User: Which surface of this gammaproteobacterial helix-turn-helix protein does the minibinder cover?

Target: MSQYYLSEVASQMLKTLGQNMEAAIQSRESKSAFADRIGVSRETIRKMCQGKPGLDWGIWVASLDALGLLNHLSEVAAPEKDALGQSIRLGRTVRQVIDLDSDF

Starting binder: HEELSNLSEEEKEEMREAMLEELEEMREKIEADPGISQGKLAAYLLVLIKMSVIAEQSGVETEELDKKMMEINKIIKEKMNN

Predicted complex (target, then binder):
């Protein structure tokens, strides 16, 4: 029962994300060169590009940073556009139940 | 992590409605951005995945949320492959 955080829908979206990252990396360098640049194993980058679950959030963030794309994450995830922020404006307390930063 | 199953039925519905509003807003922004970058698409996908996890953990009804998330995922895939 434990450790199953991903629905079928979330799994499909993670695969799309992996494809997006692979395209962004390979427009510039091999996956092996990219892995060396950010300090992870080639297998870790392969898993990321395949959309495998269980990778640390920091790997996704470091990858965006290494691609020069981290600004887009802060632009999209601005507090006013965050589902939790929107929920607080319409009601309250949902954020107290959910810790988004620790679960991905 | 926290147990999201402690939400009242009213809190679950409020959260679900807020998520549906955010998904519609996200879809519109993605569709309205003809030159959207790979990085911005990746950022939207990360937000979608986190929202999906929260919806599952909180026990809200996910059928309409899942439908909207898959519609956005398809739009993102089309923008990536063009």
């Amino acid at each position: 029962m434990s450790q199953y955080y991903l629905s079928e829908v979330a799994s499909q979206m993670l695969k799309t994300l992996g494809q997006n990252m692979e395209a962004a990396i390979q427009s510039r360098e091999s996956k092996s060169a990219f892995a060396d640049r950010i300090g992870v194993s080639r297998e870790t980058i392969r898993k990321m590009c395949q959309g495998k679950p269980g990778l640390d959030w920091g790997i996704w963030v470091a990858s965006l940073d290494a691609l020069g794309l981290l600004n887009h994450l802060s632009e999209v995830a601005a507090p006013e556009k965050d589902a939790l922020g929107q929920s607080i404006r319409l009601g309250r307390t949902v954020r107290q139940v959910i810790d988004l930063d620790s679960d991905f | 992590h926290e147990e999201l199953s402690n939400l009242s039925e009213e809190e679950k519905e409020e959260m679900r409605e807020a998520m549906l509003e955010e998904l519609e807003e996200m879809r519109e922004k993605i569709e309205a951005d003809p030159g959207i970058s790979q990085g911005k698409l990746a950022a939207y996908l990360l937000v979608l995945i986190k929202m999906s996890v929260i919806a599952e953990q909180s026990g809200v009804e996910t059928e309409e949320l899942d439908k909207k998330m898959m519609e956005i995922n398809k739009i993102i895939k089309e923008k990536m492959n063009n």

Advisor: It covers a largely hydrophobic face formed by target M13, L17, W57, L73 and V76, bordered by polar T16, N20 and H72. Binder helix 3 lies across it, with helix 4 alongside. All structures and binding outcomes here come from computed models rather than measurements.

User: What does the binder variant Q38->P + M80->R do?

Advisor: Predicted affinity increases greatly, making this the reference. In helix 3, P38 trades glutamine's hydrogen bonds to target N20 for packing against N20, A23 and A24, a plausible fit for a compact ring. In helix 4, R80 retains only N20 of methionine's partners. The binder also shifts, and its K40 gains a backbone hydrogen bond with target H72. Neither substitution can take sole credit.

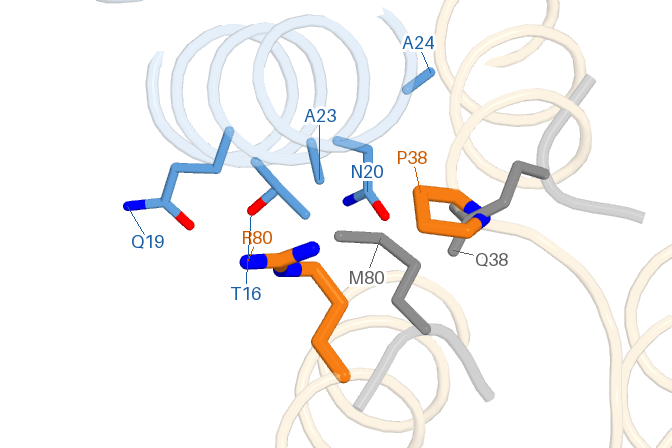
Q38->P + M80->R near target T16, Q19, N20, A23 and A24, with old side chains gray, new ones orange and target residues blue. Throughout, dashed lines are the polar contacts of just the one model drawn; the description keeps to bonds found in a majority of the models.

User: What about P38->F + N73->I?

Advisor: This is expected to reduce affinity sharply, and no reliable binding arrangement emerges. Isoleucine cannot reproduce binder N73's side-chain hydrogen bond to target T16, and phenylalanine may be too bulky for proline's spot.

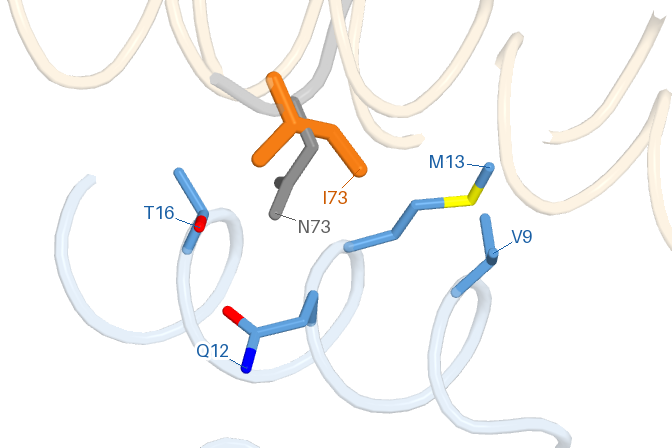
N73->I near target V9, Q12, M13 and T16.

User: And P38->M + K40->I?

Advisor: The pair comes out far behind in the prediction. Of proline's target partners, M38 keeps only A23. I40 still touches target H72, but the backbone hydrogen bond disappears, suggesting a looser fit at both positions.

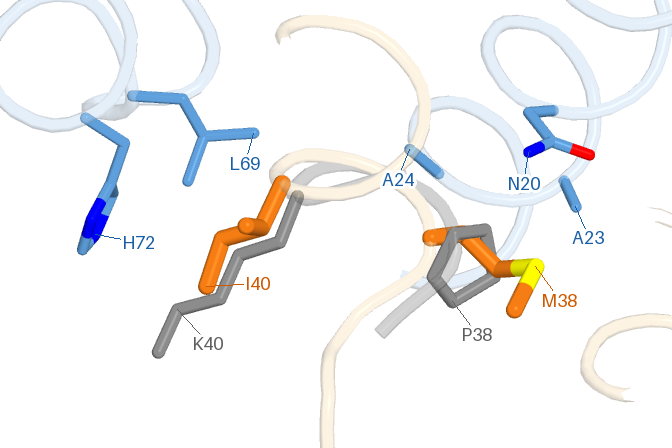
P38->M + K40->I near target N20, A23, A24 and H72.

User: How does L46->H + M51->Y fare?

Advisor: It is predicted to destabilize the complex severely, leaving the binder's placement uncertain. Binder L46 nestles against target W57, W60, L73 and F104, probably a poor environment for polar histidine. Binder M51 has no persistent contact to lose, though tyrosine could add crowding.

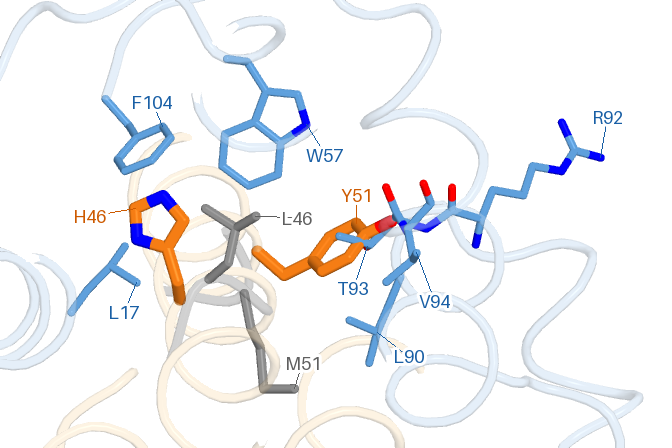
L46->H + M51->Y, overlaid on the reference pose, near target L17, W57, V94 and F104.

User: What happens with D66->E + R80->M?

Advisor: Predicted affinity decreases steeply. In helix 4, E66 touches target V9 as aspartate does, while M80 meets target Q19 and N20. The binder shifts, losing the P38 contact with target N20 and the K40 hydrogen bond with target H72. That rearrangement may matter more than either local change.

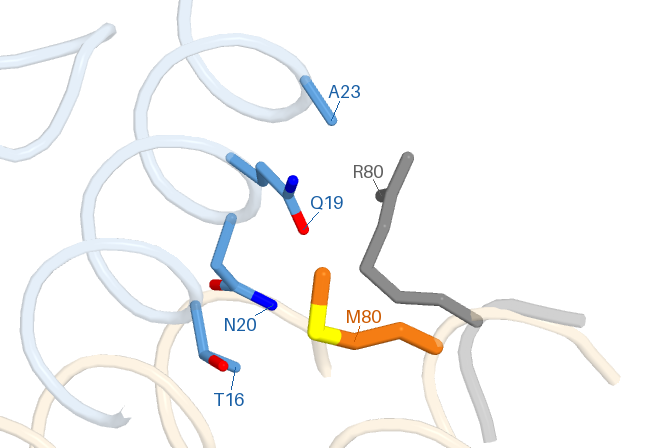
R80->M near target T16, Q19, N20 and A23.

User: What of K40->Y + A43->R + L45->I, all in helix 3?

Advisor: These are expected to reduce affinity substantially. R43 hydrogen-bonds to the backbone of target H72, and I45 adds target M13 and N20 to leucine's partners. However, Y40 lacks lysine's backbone hydrogen bond, and in the shifted pose binder Y44 leaves target H72 and V76 while L46 leaves target W60. The new contacts apparently fail to compensate.

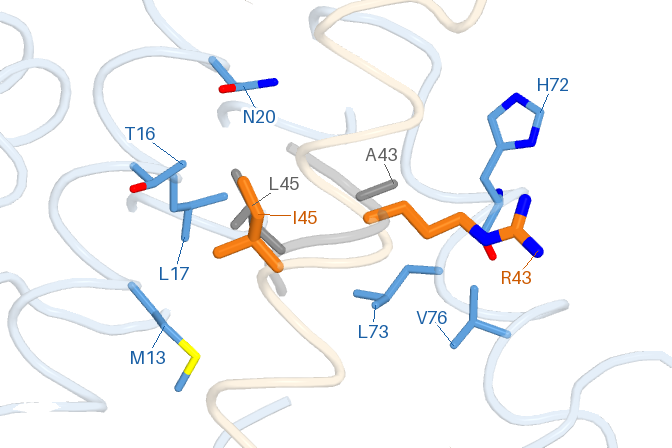
L45->I + A43->R near target M13, N20, H72 and V76.

User: And A43->W + N73->Y?

Advisor: This variant falls far behind in the prediction, with no dependable docking. Binder A43 sits against target L73, where tryptophan may not fit, and tyrosine may be too long to preserve asparagine's hydrogen bond to target T16.

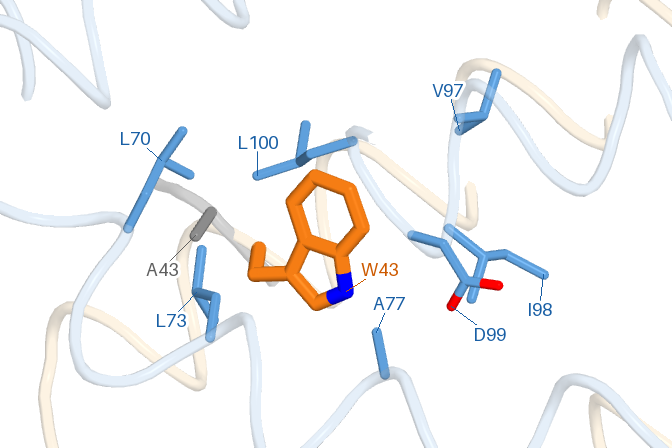
A43->W near target L70, L73, A77 and L100.

User: How about E22->R + K40->E + M70->T?

Advisor: The combination is predicted to stabilize the complex and becomes the reference. In helix 2, E22 only grazes target V76 and L90, whereas R22 hydrogen-bonds to the backbone of target V76 and A78. Arginine can donate to carbonyl oxygens, making it a plausible contributor, though it is not tested alone. E40 preserves the contacts with target H72, while T70 gives up most of methionine's packing against target V9 and Q12.

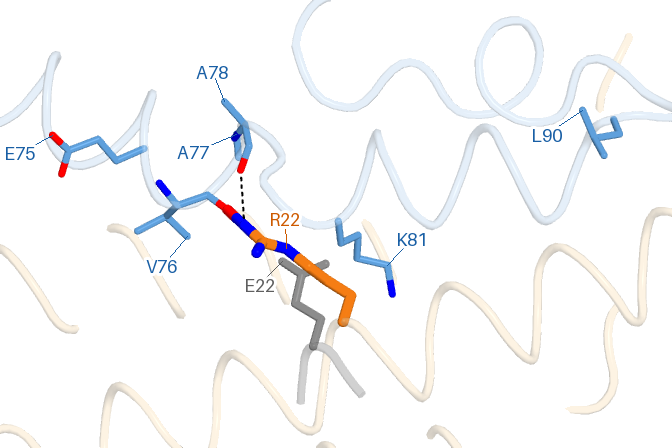
E22->R near target E75, V76, A77 and A78.

User: What does L46->Y + E56->I + N73->P do?

Advisor: Predicted affinity decreases drastically, and the model finds no convincing pose. Tyrosine may overfill leucine's site against target W57, W60 and L73. Proline removes the hydrogen bond to target T16 and could distort helix 4. Binder E56 only brushes target S7, so has little to lose.

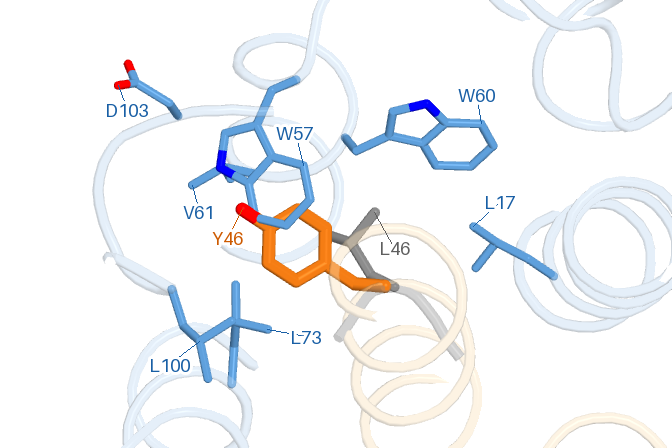
L46->Y, overlaid on the reference pose, near target W57, W60 and L73.

User: And K50->M + R80->M?

Advisor: Predicted affinity is essentially unchanged, so the reference stays. M50 keeps target W57 but loses L100, and M80 replaces a hydrogen bond to target Q19 with packing on N20. Binder L7 and M15 newly reach target L90, perhaps offsetting this. Neither positive charge appears indispensable here.

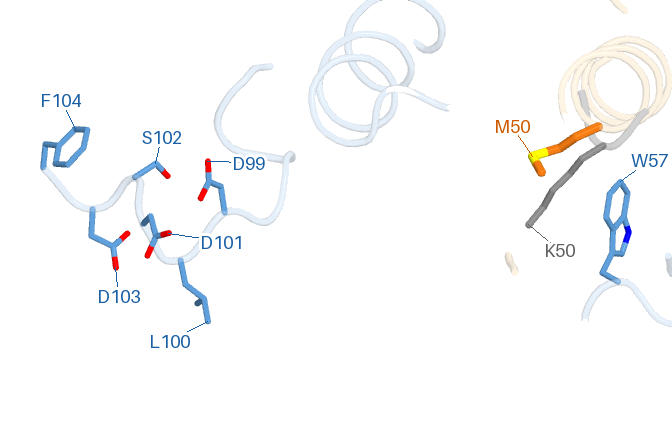
K50->M near target W57, L100 and F104.

User: What about L48->M + I49->T in helix 3?

Advisor: The prediction puts it about level with the reference, which is retained. M48 still lies against target M13. T49 exchanges isoleucine's contacts with target M13, L14 and L17 for W57, a bigger change than the outcome suggests.

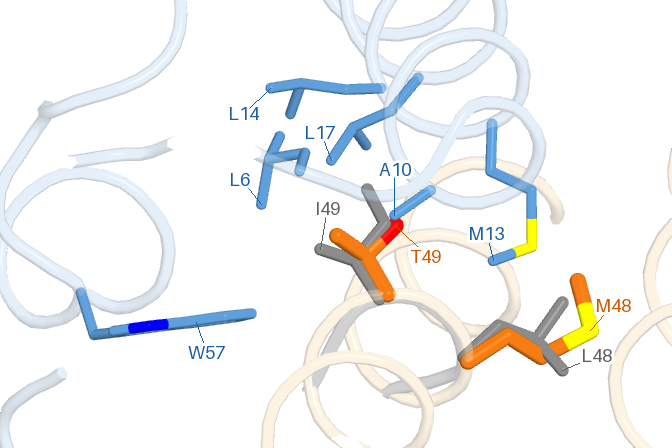
L48->M + I49->T near target M13, L14, L17 and W57.

User: How does E14->M + E40->T compare?

Advisor: It comes out behind in the prediction. T40 loses the backbone hydrogen bond and only skims target L69 and H72. That seems the likelier cause, since binder position 14, in helix 2, merely goes from faint contact with target I88 and L90 to nothing steady.

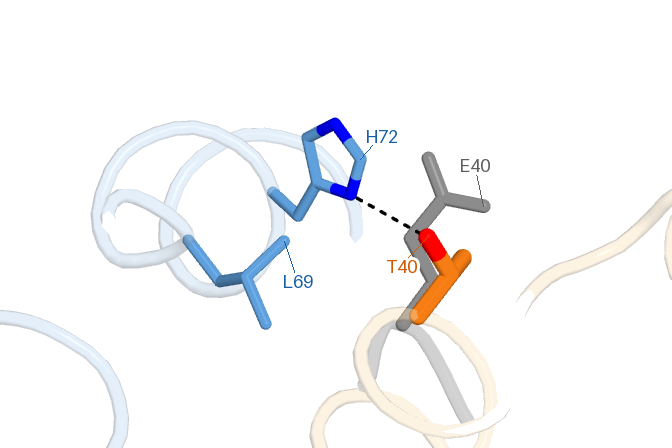
E40->T near target L69 and H72.

User: And P38->L + E40->L + L45->M?

Advisor: A large decrease in affinity is predicted. L38 scarcely reaches proline's target partners N20 and A23, and L40 touches target H72 without the hydrogen bond. M45 keeps target M13, T16 and L17. The pose shifts, and a new salt bridge from binder E11 to target R89 apparently cannot make up the losses.

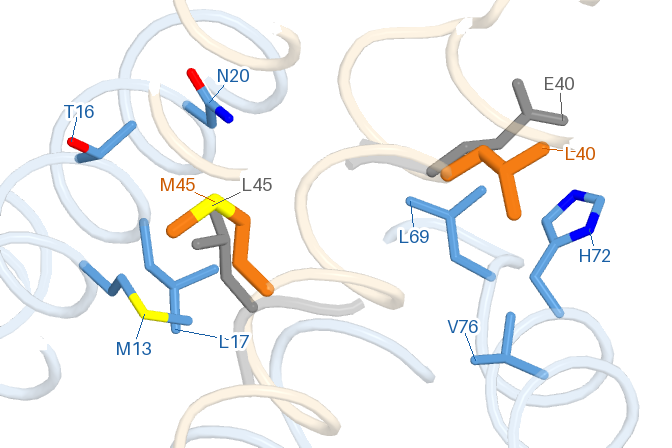
L45->M + E40->L near target M13, T16, L17 and H72.

User: What happens with L4->G + M19->Y?

Advisor: Predicted affinity holds roughly steady, and the reference stands. These binder positions, in helices 1 and 2, make no lasting target contact before or after, which probably explains their tolerance.

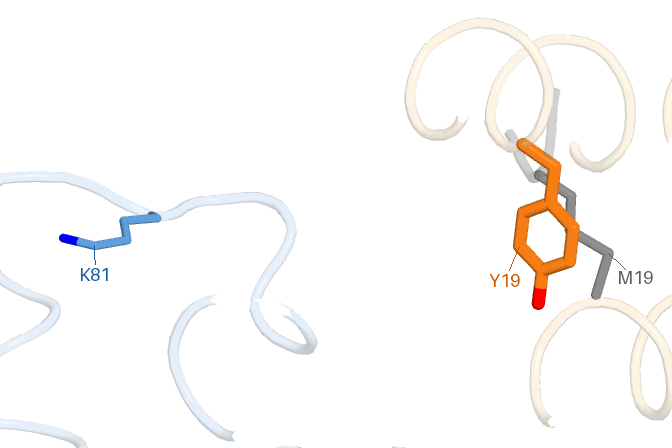
M19->Y near target K81.

User: What of R22->K + A43->K + R80->L?

Advisor: This is predicted to destabilize the complex heavily, and no trustworthy pose results. K22 may not reproduce arginine's hydrogen bonds to target V76 and A78, while K43 puts a long, charged chain where alanine meets target L73. L80 cannot hydrogen-bond to target Q19, although methionine's earlier tolerance suggests that bond is dispensable.

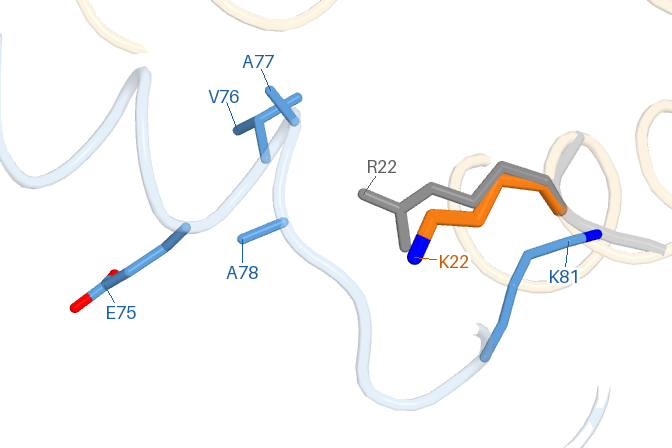
R22->K, overlaid on the reference pose, near target V76, A77 and A78.

User: And E40->D + K50->G?

Advisor: These are expected to reduce affinity considerably. D40 keeps both the packing and the hydrogen bond with target H72, but G50 loses target W57 and L100, and the binder shifts. Since methionine is tolerated at 50, the missing side chain or glycine's weakening of helix 3 may be responsible.

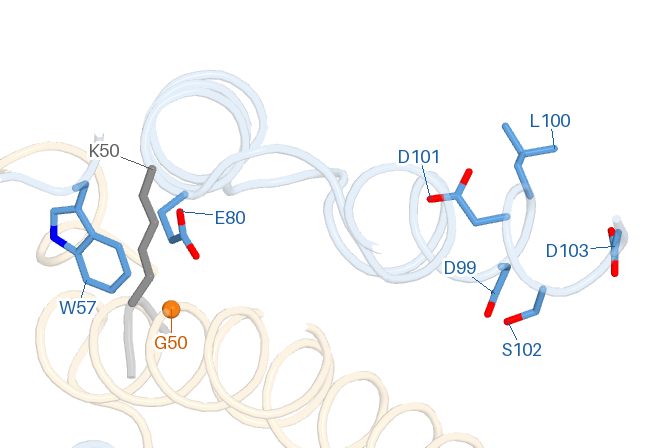
K50->G near target W57, L100 and D103.

User: Which design is best overall?

Advisor: The one carrying E22->R + Q38->P + K40->E + M70->T + M80->R comes out far ahead of the start in the prediction, with a confidently modelled interface.

Final binder: HEELSNLSEEEKEEMREAMLERLEEMREKIEADPGISPGELAAYLLVLIKMSVIAEQSGVETEELDKKMTEINKIIKEKRNN

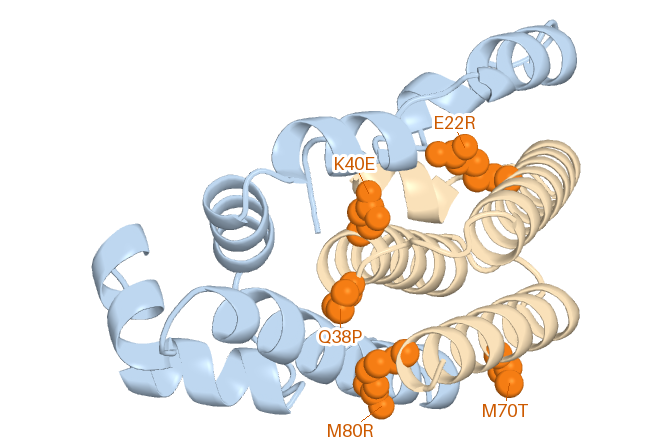
The whole final complex, with the target pale blue, the binder pale orange and side chains that differ from the start as orange spheres.

User: What does this target want from a binder?

Advisor: The predictions favor a hydrophobic face on binder helix 3: L45, L48 and I49 over target M13, L46 against target W57, W60 and L73, and small A43 beside target L73. Position 50 seems to need a long side chain reaching target W57, charged or not.

Around this core, they favor compact P38 against target N20 and A23, glutamate or lysine at 40 with a backbone hydrogen bond to target H72, N73 bonding to target T16, and R22 reaching the backbone of target V76 and A78. Binder positions 4, 19, 48 and 49 tolerate the changes tried.

The predictions argue against bulky residues at 38 or 43, histidine or tyrosine at 46, hydrophobic residues or threonine at 40, glycine at 50, and replacing N73. Because substitutions always come in groups, these preferences remain inferences.